Interviewer: Which surface of the target does the binder cover?

Designer: A patch on (S)-2-haloacid dehalogenase 4A from Pseudomonadota, where the C-terminal helix lies beside the N-terminal segment and the end of an internal helix. Every structure and binding outcome here is computed, and none is measured.

Interviewer: The target sequence is: MVDSLRACVFDAYGTLLDVHSAVMRNADEVGASAEALSMLWRQRQLEYSWTRTLMHQYADFWQLTDEALTFALRTYHLEDRKGLKDRLMSAYKELSAYPDAAETLEKLKSAGYIVAILSNGNDEMLQAALKASKLDRVLDSCLSADDLKIYKPDPRIYQFACDRLGVNPNEVCFVSSNAWDLGGAGKFGFNTVRINRQGNPPEYEFAPLKHQVNSLSELWPLLAKNVTKAA

The starting design, an 85-residue minibinder, is: GLSLEEIEEYLKLLEEAEGDEEKVREIMLEFLRKITAGPDPKSEEYRRARRFIFAMEVFPPDELGEEFHKAFFKFVRKLREKRKQ

Computed backbone of the complex, before any changes:
Amino acid sequence: MVDSLRACVFDAYGTLLDVHSAVMRNADEVGASAEALSMLWRQRQLEYSWTRTLMHQYADFWQLTDEALTFALRTYHLEDRKGLKDRLMSAYKELSAYPDAAETLEKLKSAGYIVAILSNGNDEMLQAALKASKLDRVLDSCLSADDLKIYKPDPRIYQFACDRLGVNPNEVCFVSSNAWDLGGAGKFGFNTVRINRQGNPPEYEFAPLKHQVNSLSELWPLLAKNVTKAA
Amino acid sequence: GLSLEEIEEYLKLLEEAEGDEEKVREIMLEFLRKITAGPDPKSEEYRRARRFIFAMEVFPPDELGEEFHKAFFKFVRKLREKRKQ
């Protein structure tokens, strides 16, 4: 790599924010199906974002989150539990950040990188989640796919990030725990880093992947090493 | 920020210090810190100066190598050209 990185662009849901914390903080009310409900909720939320883009039937991510939860609740026969859906949707607005997220973002921003989010979430969702987790204080930009009315991994989303941040693709370090997002970003030309907390096998191997680490806190040595190369 | 005259003075100081790694490092840090004392912390000029300082804080001088120094001199020369405009 001849150029230096200028921006660290982060996926939000699943990378900085623990999507399963919404259900797990309410696990007593949900009962024995809590883990399965949370997994199905996430799976359908993502599937809808992909398929709605392919079908040209855009709905914002909050609506897709709502519809996915309705499906998951019905699957586990929880749809008639009074107030449960509303509490889970409210908890989704206040997802827990992973414990190393704030320090990692602050360190990278202090080190002179543009630090941004590129997310499927709409502006209202992202502002609520980032404020609740206090990540809003350590970001330069929060970029939403809702501006384009399509979803990742459409390459137009990654181009949008470049345009808004004033960078070329090879100047971006893109960080995600979501393999499909890394596939899209890598194919587009970002320098991708996978956060692989659970040791999952590789996916989308047709797309380049620069690094894989176990946690966000492992990023800064990789980026410091990049500055030692000519821009 | 630094004026064109100040940038040219730093280039002269760096040339005169060639071969003295400790002196070169001292001059580089002084230059970079003056850029990061400037008024626009969101400018690429400021951000790139921060990234150089970051690398110097992480790695000892003997690990920074020739490519780091080439990148630094390129940065200084680009700043000089920008000030001429």
């Amino acid at each position: 790599m001849v150029d230096s990185l200028r921006a660290c662009v982060f996926d939000a849901y699943g990378t900085l924010l623990d999507v399963h914390s919404a259900v797990m903080r309410n696990a007593d009310e949900v009962g024995a199906s809590a883990e399965a409900l949370s997994m199905l909720w996430r799976q359908r939320q993502l599937e809808y974002s992909w398929t709605r883009t392919l079908m040209h039937q855009y709905a914002d991510f909050w609506q897709l989150t709502d519809e996915a939860l309705t499906f998951a609740l019905r699957t586990y026969h929880l749809e008639d539990r009074k107030g449960l859906k509303d509490r889970l949707m409210s908890a989704y607005k206040e997802l827990s950040a992973y414990p190393d997220a704030a320090e990692t973002l602050e360190k990278l921003k202090s080190a002179g990188y543009i630090v941004a989010i590129l997310s499927n979430g709409n502006d209202e969702m992202l502002q609520a989640a980032l404020k609740a987790s206090k990540l809003d204080r350590v970001l330069d930009s929060c970029l939403s796919a809702d501006d384009l009315k399509i979803y990742k991994p459409d390459p137009r989303i990654y181009q949008f990030a470049c345009d808004r941040l004033g960078v070329n693709p090879n100047e971006v370090c893109f960080v995600s725990s979501n393999a499909w997002d890394l596939g899209g970003a890598g194919k587009f030309g970002f320098n991708t880093v996978r956060i692989n907390r659970q040791g999952n096998p590789p996916e989308y191997e047709f797309a380049p992947l620069k690094h894989q680490v176990n946690s966000l806190s492992e990023l800064w040595p990789l980026l410091a090493k990049n500055v030692t190369k000519a821009a | 920020g630094l004026s064109l005259e100040e940038i040219e003075e730093y280039l002269k100081l760096l040339e005169e210090a060639e071969g003295d790694e400790e002196k070169v490092r001292e001059i580089m840090l002084e230059f970079l810190r003056k850029i990061t004392a400037g008024p626009d912390p969101k400018s690429e000029e400021y951000r790139r100066a921060r990234r150089f300082i970051f690398a110097m804080e992480v790695f000892p001088p003997d690990e920074l190598g020739e490519e780091f120094h080439k990148a630094f001199f390129k940065f200084v020369r680009k700043l000089r050209e920008k000030r001429k405009q």

How do they meet?

Designer: Mostly through the binder's third helix. Its E44 and R47 form salt bridges with target R6 and D140, respectively, while its R47, R50 and R51 hydrogen-bond to target backbone. Binder F54, A55, V58, F59 and F68 lie against the target's C-terminal helix.

Interviewer: Judge the candidate R51V+F59V+A71T: does predicted binding drop?

Designer: Yes, it drops, and the start remains the working design. Binder R51 bonds to the backbone of target L5 and G112, F59 covers target A224, K225 and T228, and A71 grazes target A231. The candidate has no reliable pose. Valines may be too short, but no single replacement can be blamed.

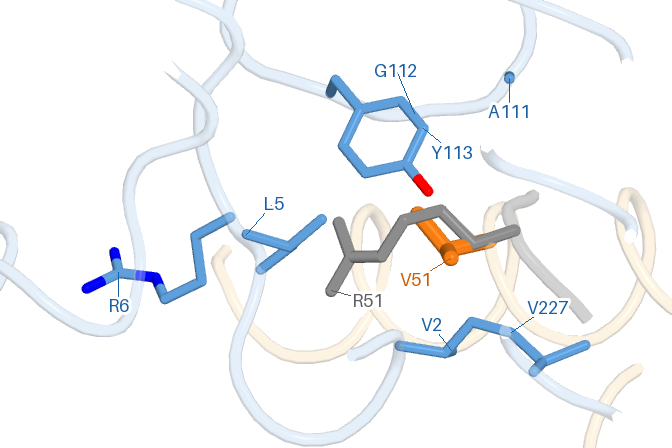
R51V near target L5, R6, G112 and Y113, with the old side chain gray, the new one orange and target residues blue. Only one of the repeated predictions is pictured each time, with dashes for its possible hydrogen bonds; the text goes by what most predictions agree on, which may be fewer bonds.

Interviewer: Is E67D a stronger binder?

Designer: No, it is predicted to bind about as well, so E67 stays. Either acid on the fourth helix only brushes target T228, K229 and A230, so shortening it probably costs little.

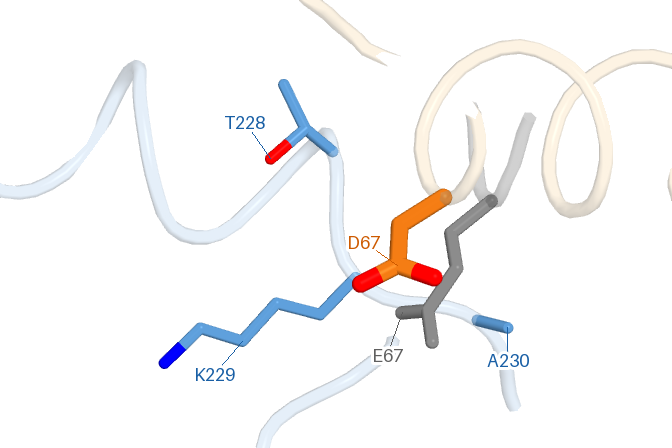
E67D beside target T228, K229 and A230.

Interviewer: Is the M28Q version better than the working design?

Designer: No, it is a poorer binder in the prediction and is set aside. M28, in the binder's second helix, has no steady target contact, yet the pose becomes uncertain with glutamine. Contacts don't explain this; a polar side chain might disturb the binder's own packing.

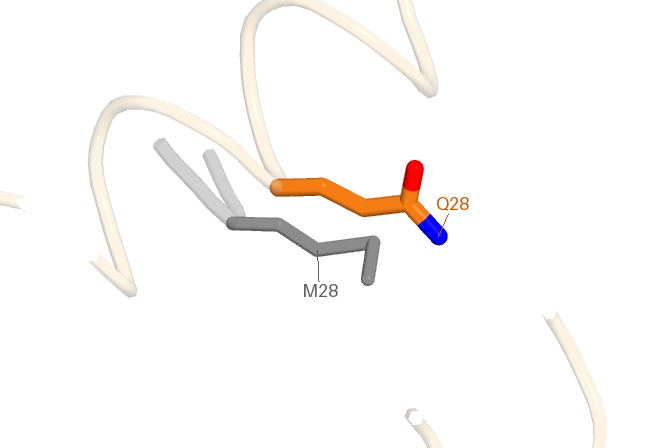
M28Q, with no target residue close enough to draw.

Interviewer: Were the binder to carry E44D, how would it fare?

Designer: Likely far worse, so E44 stays. Glutamate rests against target R6 and pairs with its charge, whereas the aspartate candidate cannot be placed with confidence. The charge is unchanged, which suggests that reach matters.

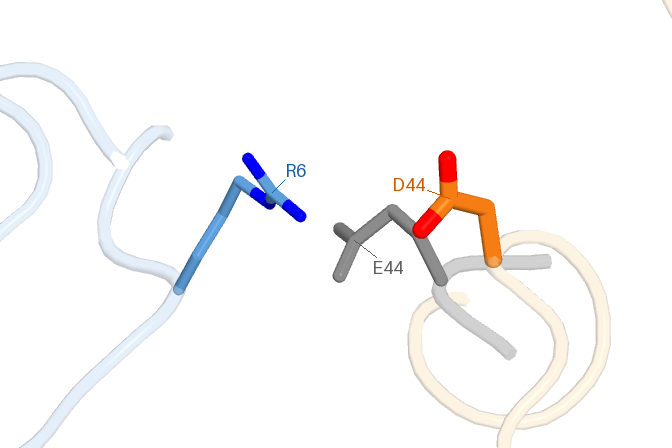
E44D beside target R6.

Interviewer: Does binding drop with E67Q?

Designer: No, predicted binding holds steady, and the replacement is not kept. Glutamine settles against target K229, which glutamate only skims. The charge at this edge seems dispensable.

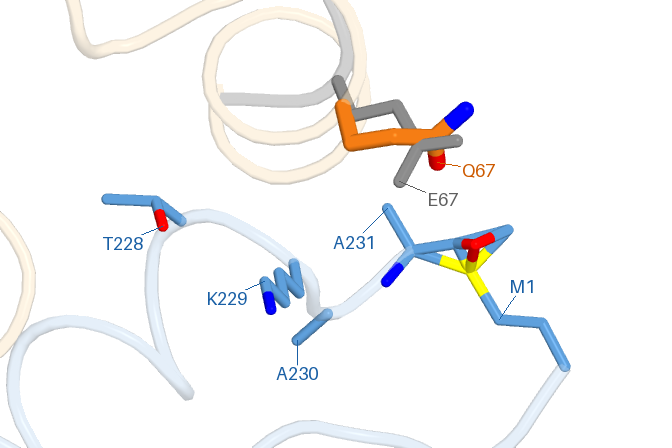
E67Q near target T228, K229, A230 and A231.

Interviewer: Does F59L make a stronger binder?

Designer: Yes, it is predicted to be stronger and becomes the working design. From the loop after the third helix, leucine covers the same target A224, K225 and T228, while binder F68 gains contact with target V227. A smaller hydrophobic side chain may let its neighbours settle closer.

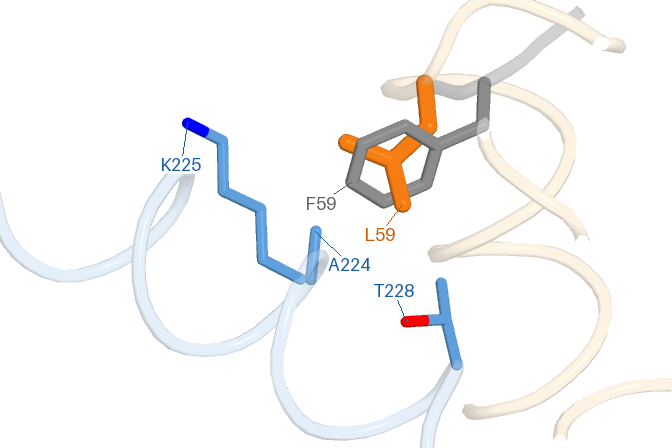
F59L against target A224, K225 and T228.

Interviewer: Would you rate R50D+R51Y+K70F above the working design?

Designer: No, it is predicted to be far poorer and is dropped. Binder R50 bonds to the backbone of target S110, and R51 to that of target L5 and G112; binder K70 has no lasting contact. No dependable pose emerges afterwards. Losing the arginines' hydrogen bonds is a plausible cause, though the effects can't be separated.

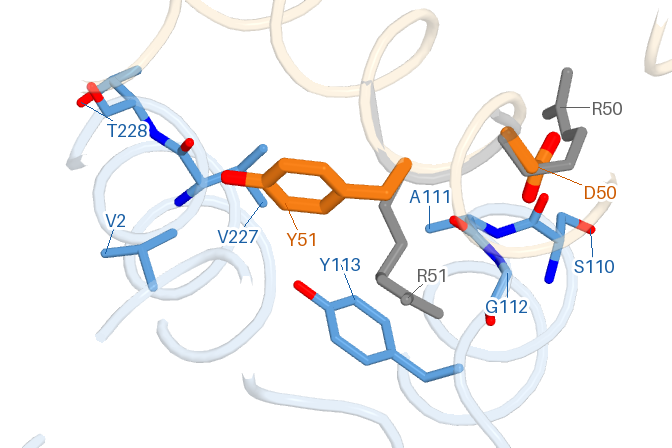
R51Y and R50D laid onto the earlier design's pose, near target S110, A111, G112 and Y113.

Interviewer: How would the binder fare with G1S?

Designer: Likely on par, so G1 stays. Neither residue holds a contact with the target. Binder L59 loses its contact with target T228, apparently without cost.

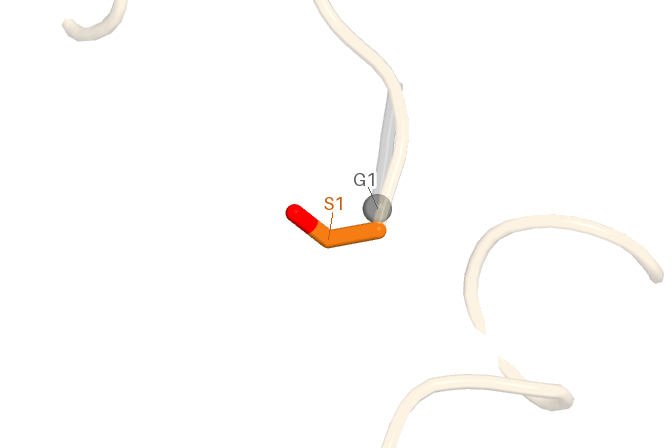
G1S, with no target residue near enough to show.

Interviewer: Judge E44R: does binding fall?

Designer: Yes, it is predicted to fall, and E44 remains. Arginine still lies against target R6, but like charges replace the salt bridge, and binder F54 loses touch with target Y113. A new salt bridge to target E171 apparently fails to compensate.

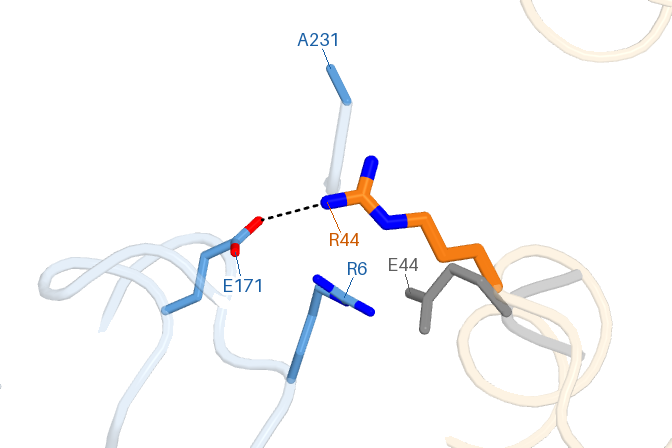
E44R near target R6, E171 and A231.

Interviewer: Is R48H+L59D+F68Y a stronger binder?

Designer: No, it is predicted to be far weaker and is discarded. Binder R48 only grazes target D3, while L59 and F68 cover the target's C-terminal helix. The candidate has no trustworthy pose. Putting a charge into that packing may be costly, but this combination doesn't isolate it.

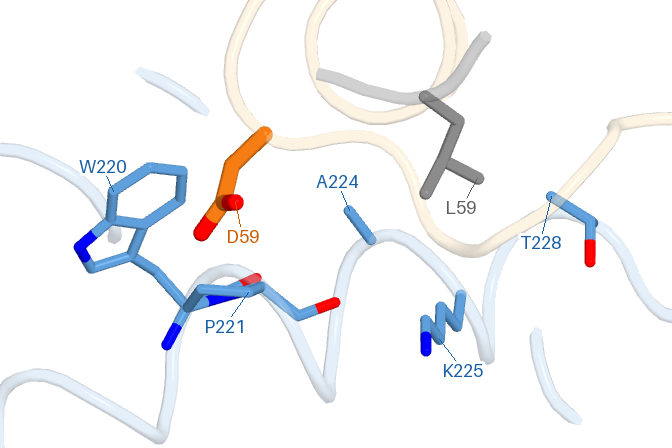
L59D laid onto the earlier design's pose, near target A224, K225 and T228.

Interviewer: Is E44Q+R51Q+F68L better than the working design?

Designer: Yes, it is the better binder by prediction, and all three replacements carry forward. Binder Q44 touches target R6 without a salt bridge. Q51 keeps the bonds to target L5 and A111 but not G112, and L68 keeps only the packing against target T228.

Elsewhere, binder A71 and K74 gain contacts with target T228 and A231, while binder R47, F54 and L59 lose theirs with target D140, Y113 and T228, respectively. These shifts don't clearly explain the gain, and this candidate alone can't assign credit.

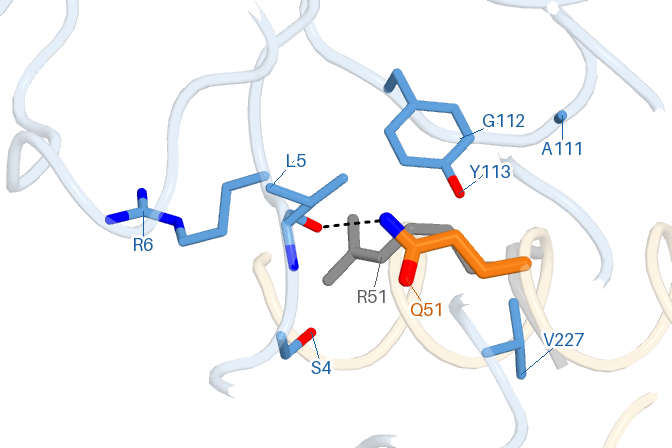
R51Q near target L5, R6, A111, G112 and Y113.

Interviewer: Were the binder to carry I27L, how would it compare?

Designer: Likely better, and L27 joins the working design. Neither side chain steadily touches the target from the second helix. Binder L68 gains a backbone-to-backbone hydrogen bond with target T228, as binder A71 leaves that residue. Internal repacking may shift the fourth helix.

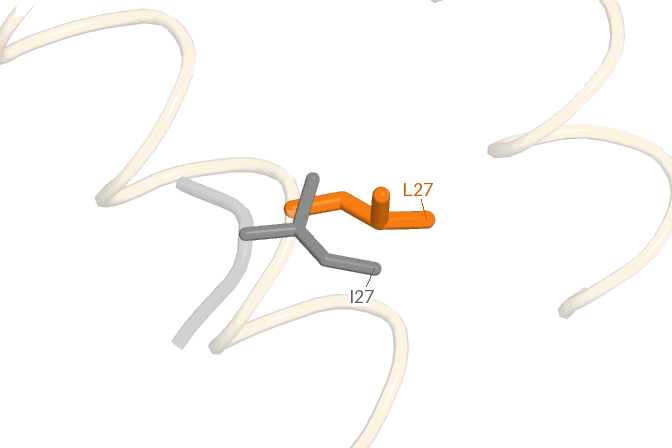
I27L, with no target residue within drawing distance.

Interviewer: Does binding drop with L68F?

Designer: Yes, modelled binding drops, so L68 stays. Phenylalanine still touches target T228 but loses the backbone bond, although binder V58 gains contact with target A224. This lone reversal supports leucine in the present design.

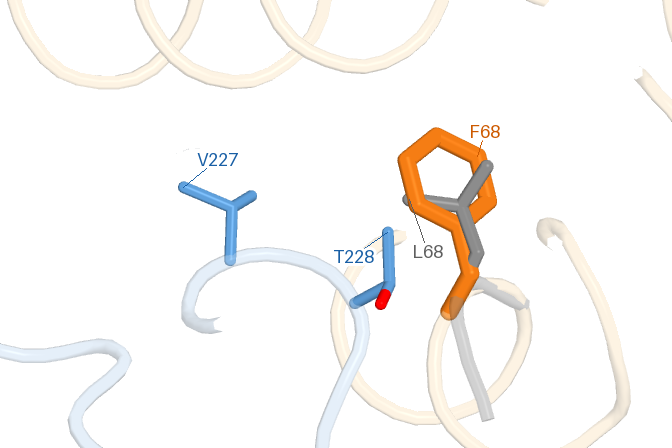
L68F beside target V227 and T228.

Interviewer: Is L59D alone a stronger binder?

Designer: No, it is expected to be far weaker, and L59 stays. Leucine lies against target A224 and K225; aspartate leaves no credible pose. Despite the lysine's positive charge, this spot seems to want nonpolar packing, which leucine and phenylalanine both supply.

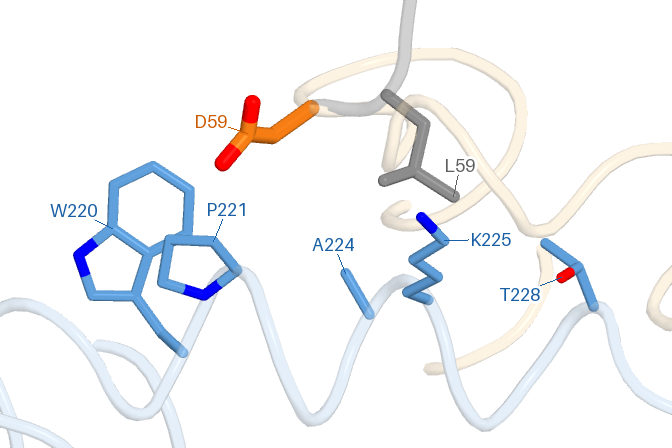
L59D laid onto the earlier design's pose, among target W220, P221, A224, K225 and T228.

Interviewer: Does Q51R improve on the working design?

Designer: No, predicted binding is far poorer, so Q51 stays. Arginine keeps the contacts with target A111 and Y113 but bonds to the backbone of target G112 instead of L5. Binder R47 also loses its bond to target Y113 and its packing on I114. The longer, charged side chain may unsettle this network, although earlier designs accommodate it.

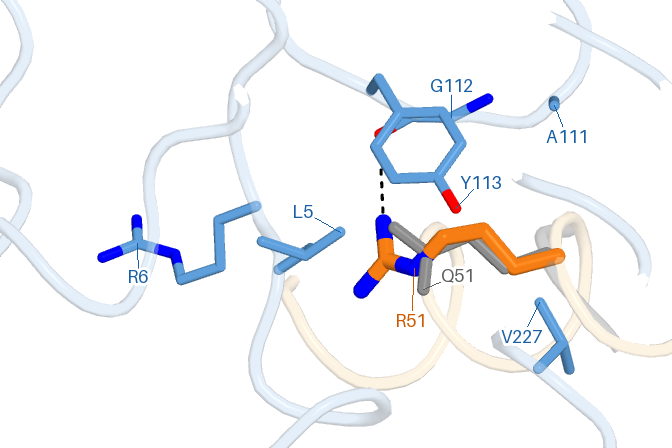
Q51R near target L5, R6, A111, G112 and Y113.

Interviewer: How would L68Y fare?

Designer: Likely worse, so it is not adopted. Tyrosine keeps both the packing and the backbone bond at target T228 and adds target V227, while binder V58 gains target A224. The contacts don't explain the decline, but phenylalanine also trails leucine, suggesting that aromatic bulk fits less well.

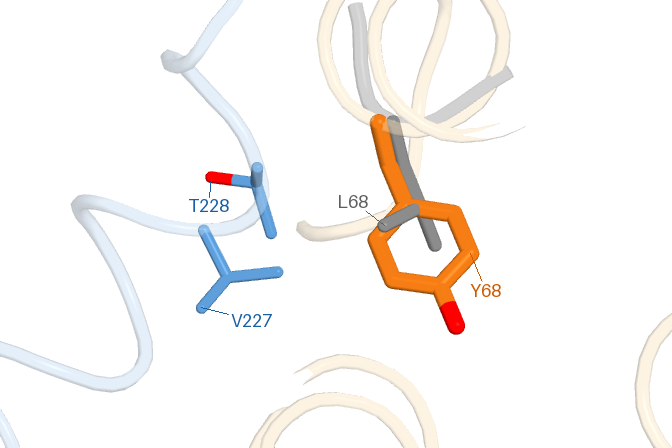
L68Y beside target V227 and T228.

Interviewer: Judge A55Y: does binding drop?

Designer: Yes, it is predicted to drop steeply, and A55 stays. Alanine's methyl group sits against target V227, while the tyrosine candidate has no convincing placement. There is probably no room for a ring.

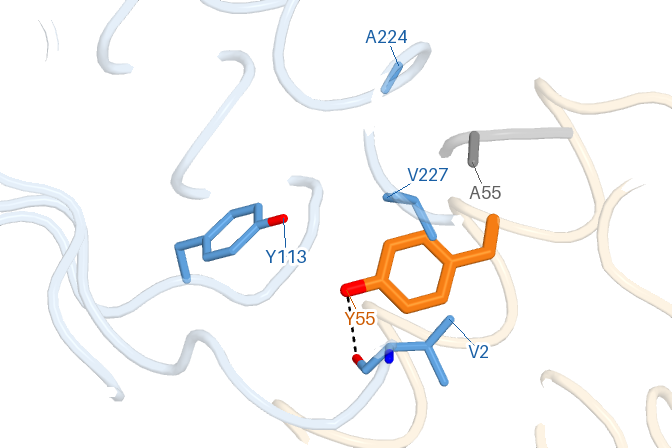
A55Y near target Y113, A224 and V227.

Interviewer: Is Q51I+F52Y+F54I a stronger binder?

Designer: No, it is computed to be far weaker and is not kept. Binder Q51 bonds to target L5, F52 touches target V227, and F54 nestles among target A111, W220 and A224. Afterwards the pose is unresolved. Isoleucine offers neither a side-chain hydrogen bond nor a broad ring, but each replacement's share is unknown.

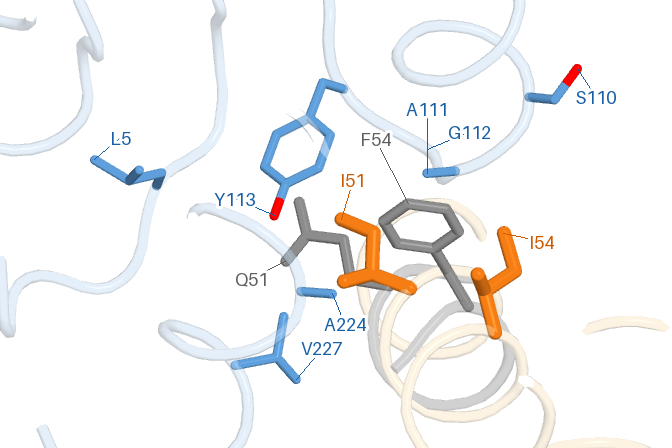
Q51I and F54I laid onto the earlier design's pose, near target L5, A111, Y113 and A224.

Interviewer: Which design comes out best overall?

Designer: The one carrying I27L+E44Q+R51Q+F59L+F68L, predicted to bind far better than the start, with a confident interface. Its sequence is: GLSLEEIEEYLKLLEEAEGDEEKVRELMLEFLRKITAGPDPKSQEYRRARQFIFAMEVLPPDELGEELHKAFFKFVRKLREKRKQ

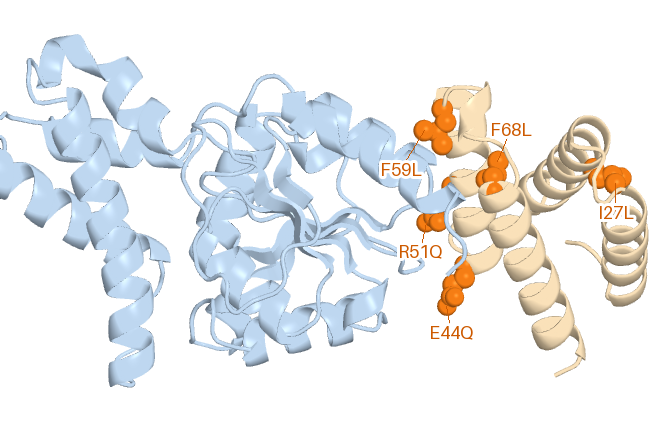
The whole final complex, with the target pale blue, the binder pale orange and side chains that differ from the start as orange spheres.

Interviewer: What does this target want from a binder?

Designer: The predictions favor hydrogen-bond donors facing exposed target backbone: binder R47 for target G112 and Y113, R50 for target S110, and Q51 for target L5. Beside target R6, binder position 44 seems to need the length of glutamate or glutamine.

Along the target's C-terminal helix, they favor hydrophobic side chains of fitting size: alanine at binder position 55 and leucine at 59 and 68. Binder F52, F54 and V58 complete that face, and E63 pairs with target K225, though none of these is varied alone. Away from the interface, binder L27 and M28 are preferred.

They disfavor aspartate at binder position 44 or 59, arginine at 44 or 51, tyrosine at 55 and aromatic rings at 68.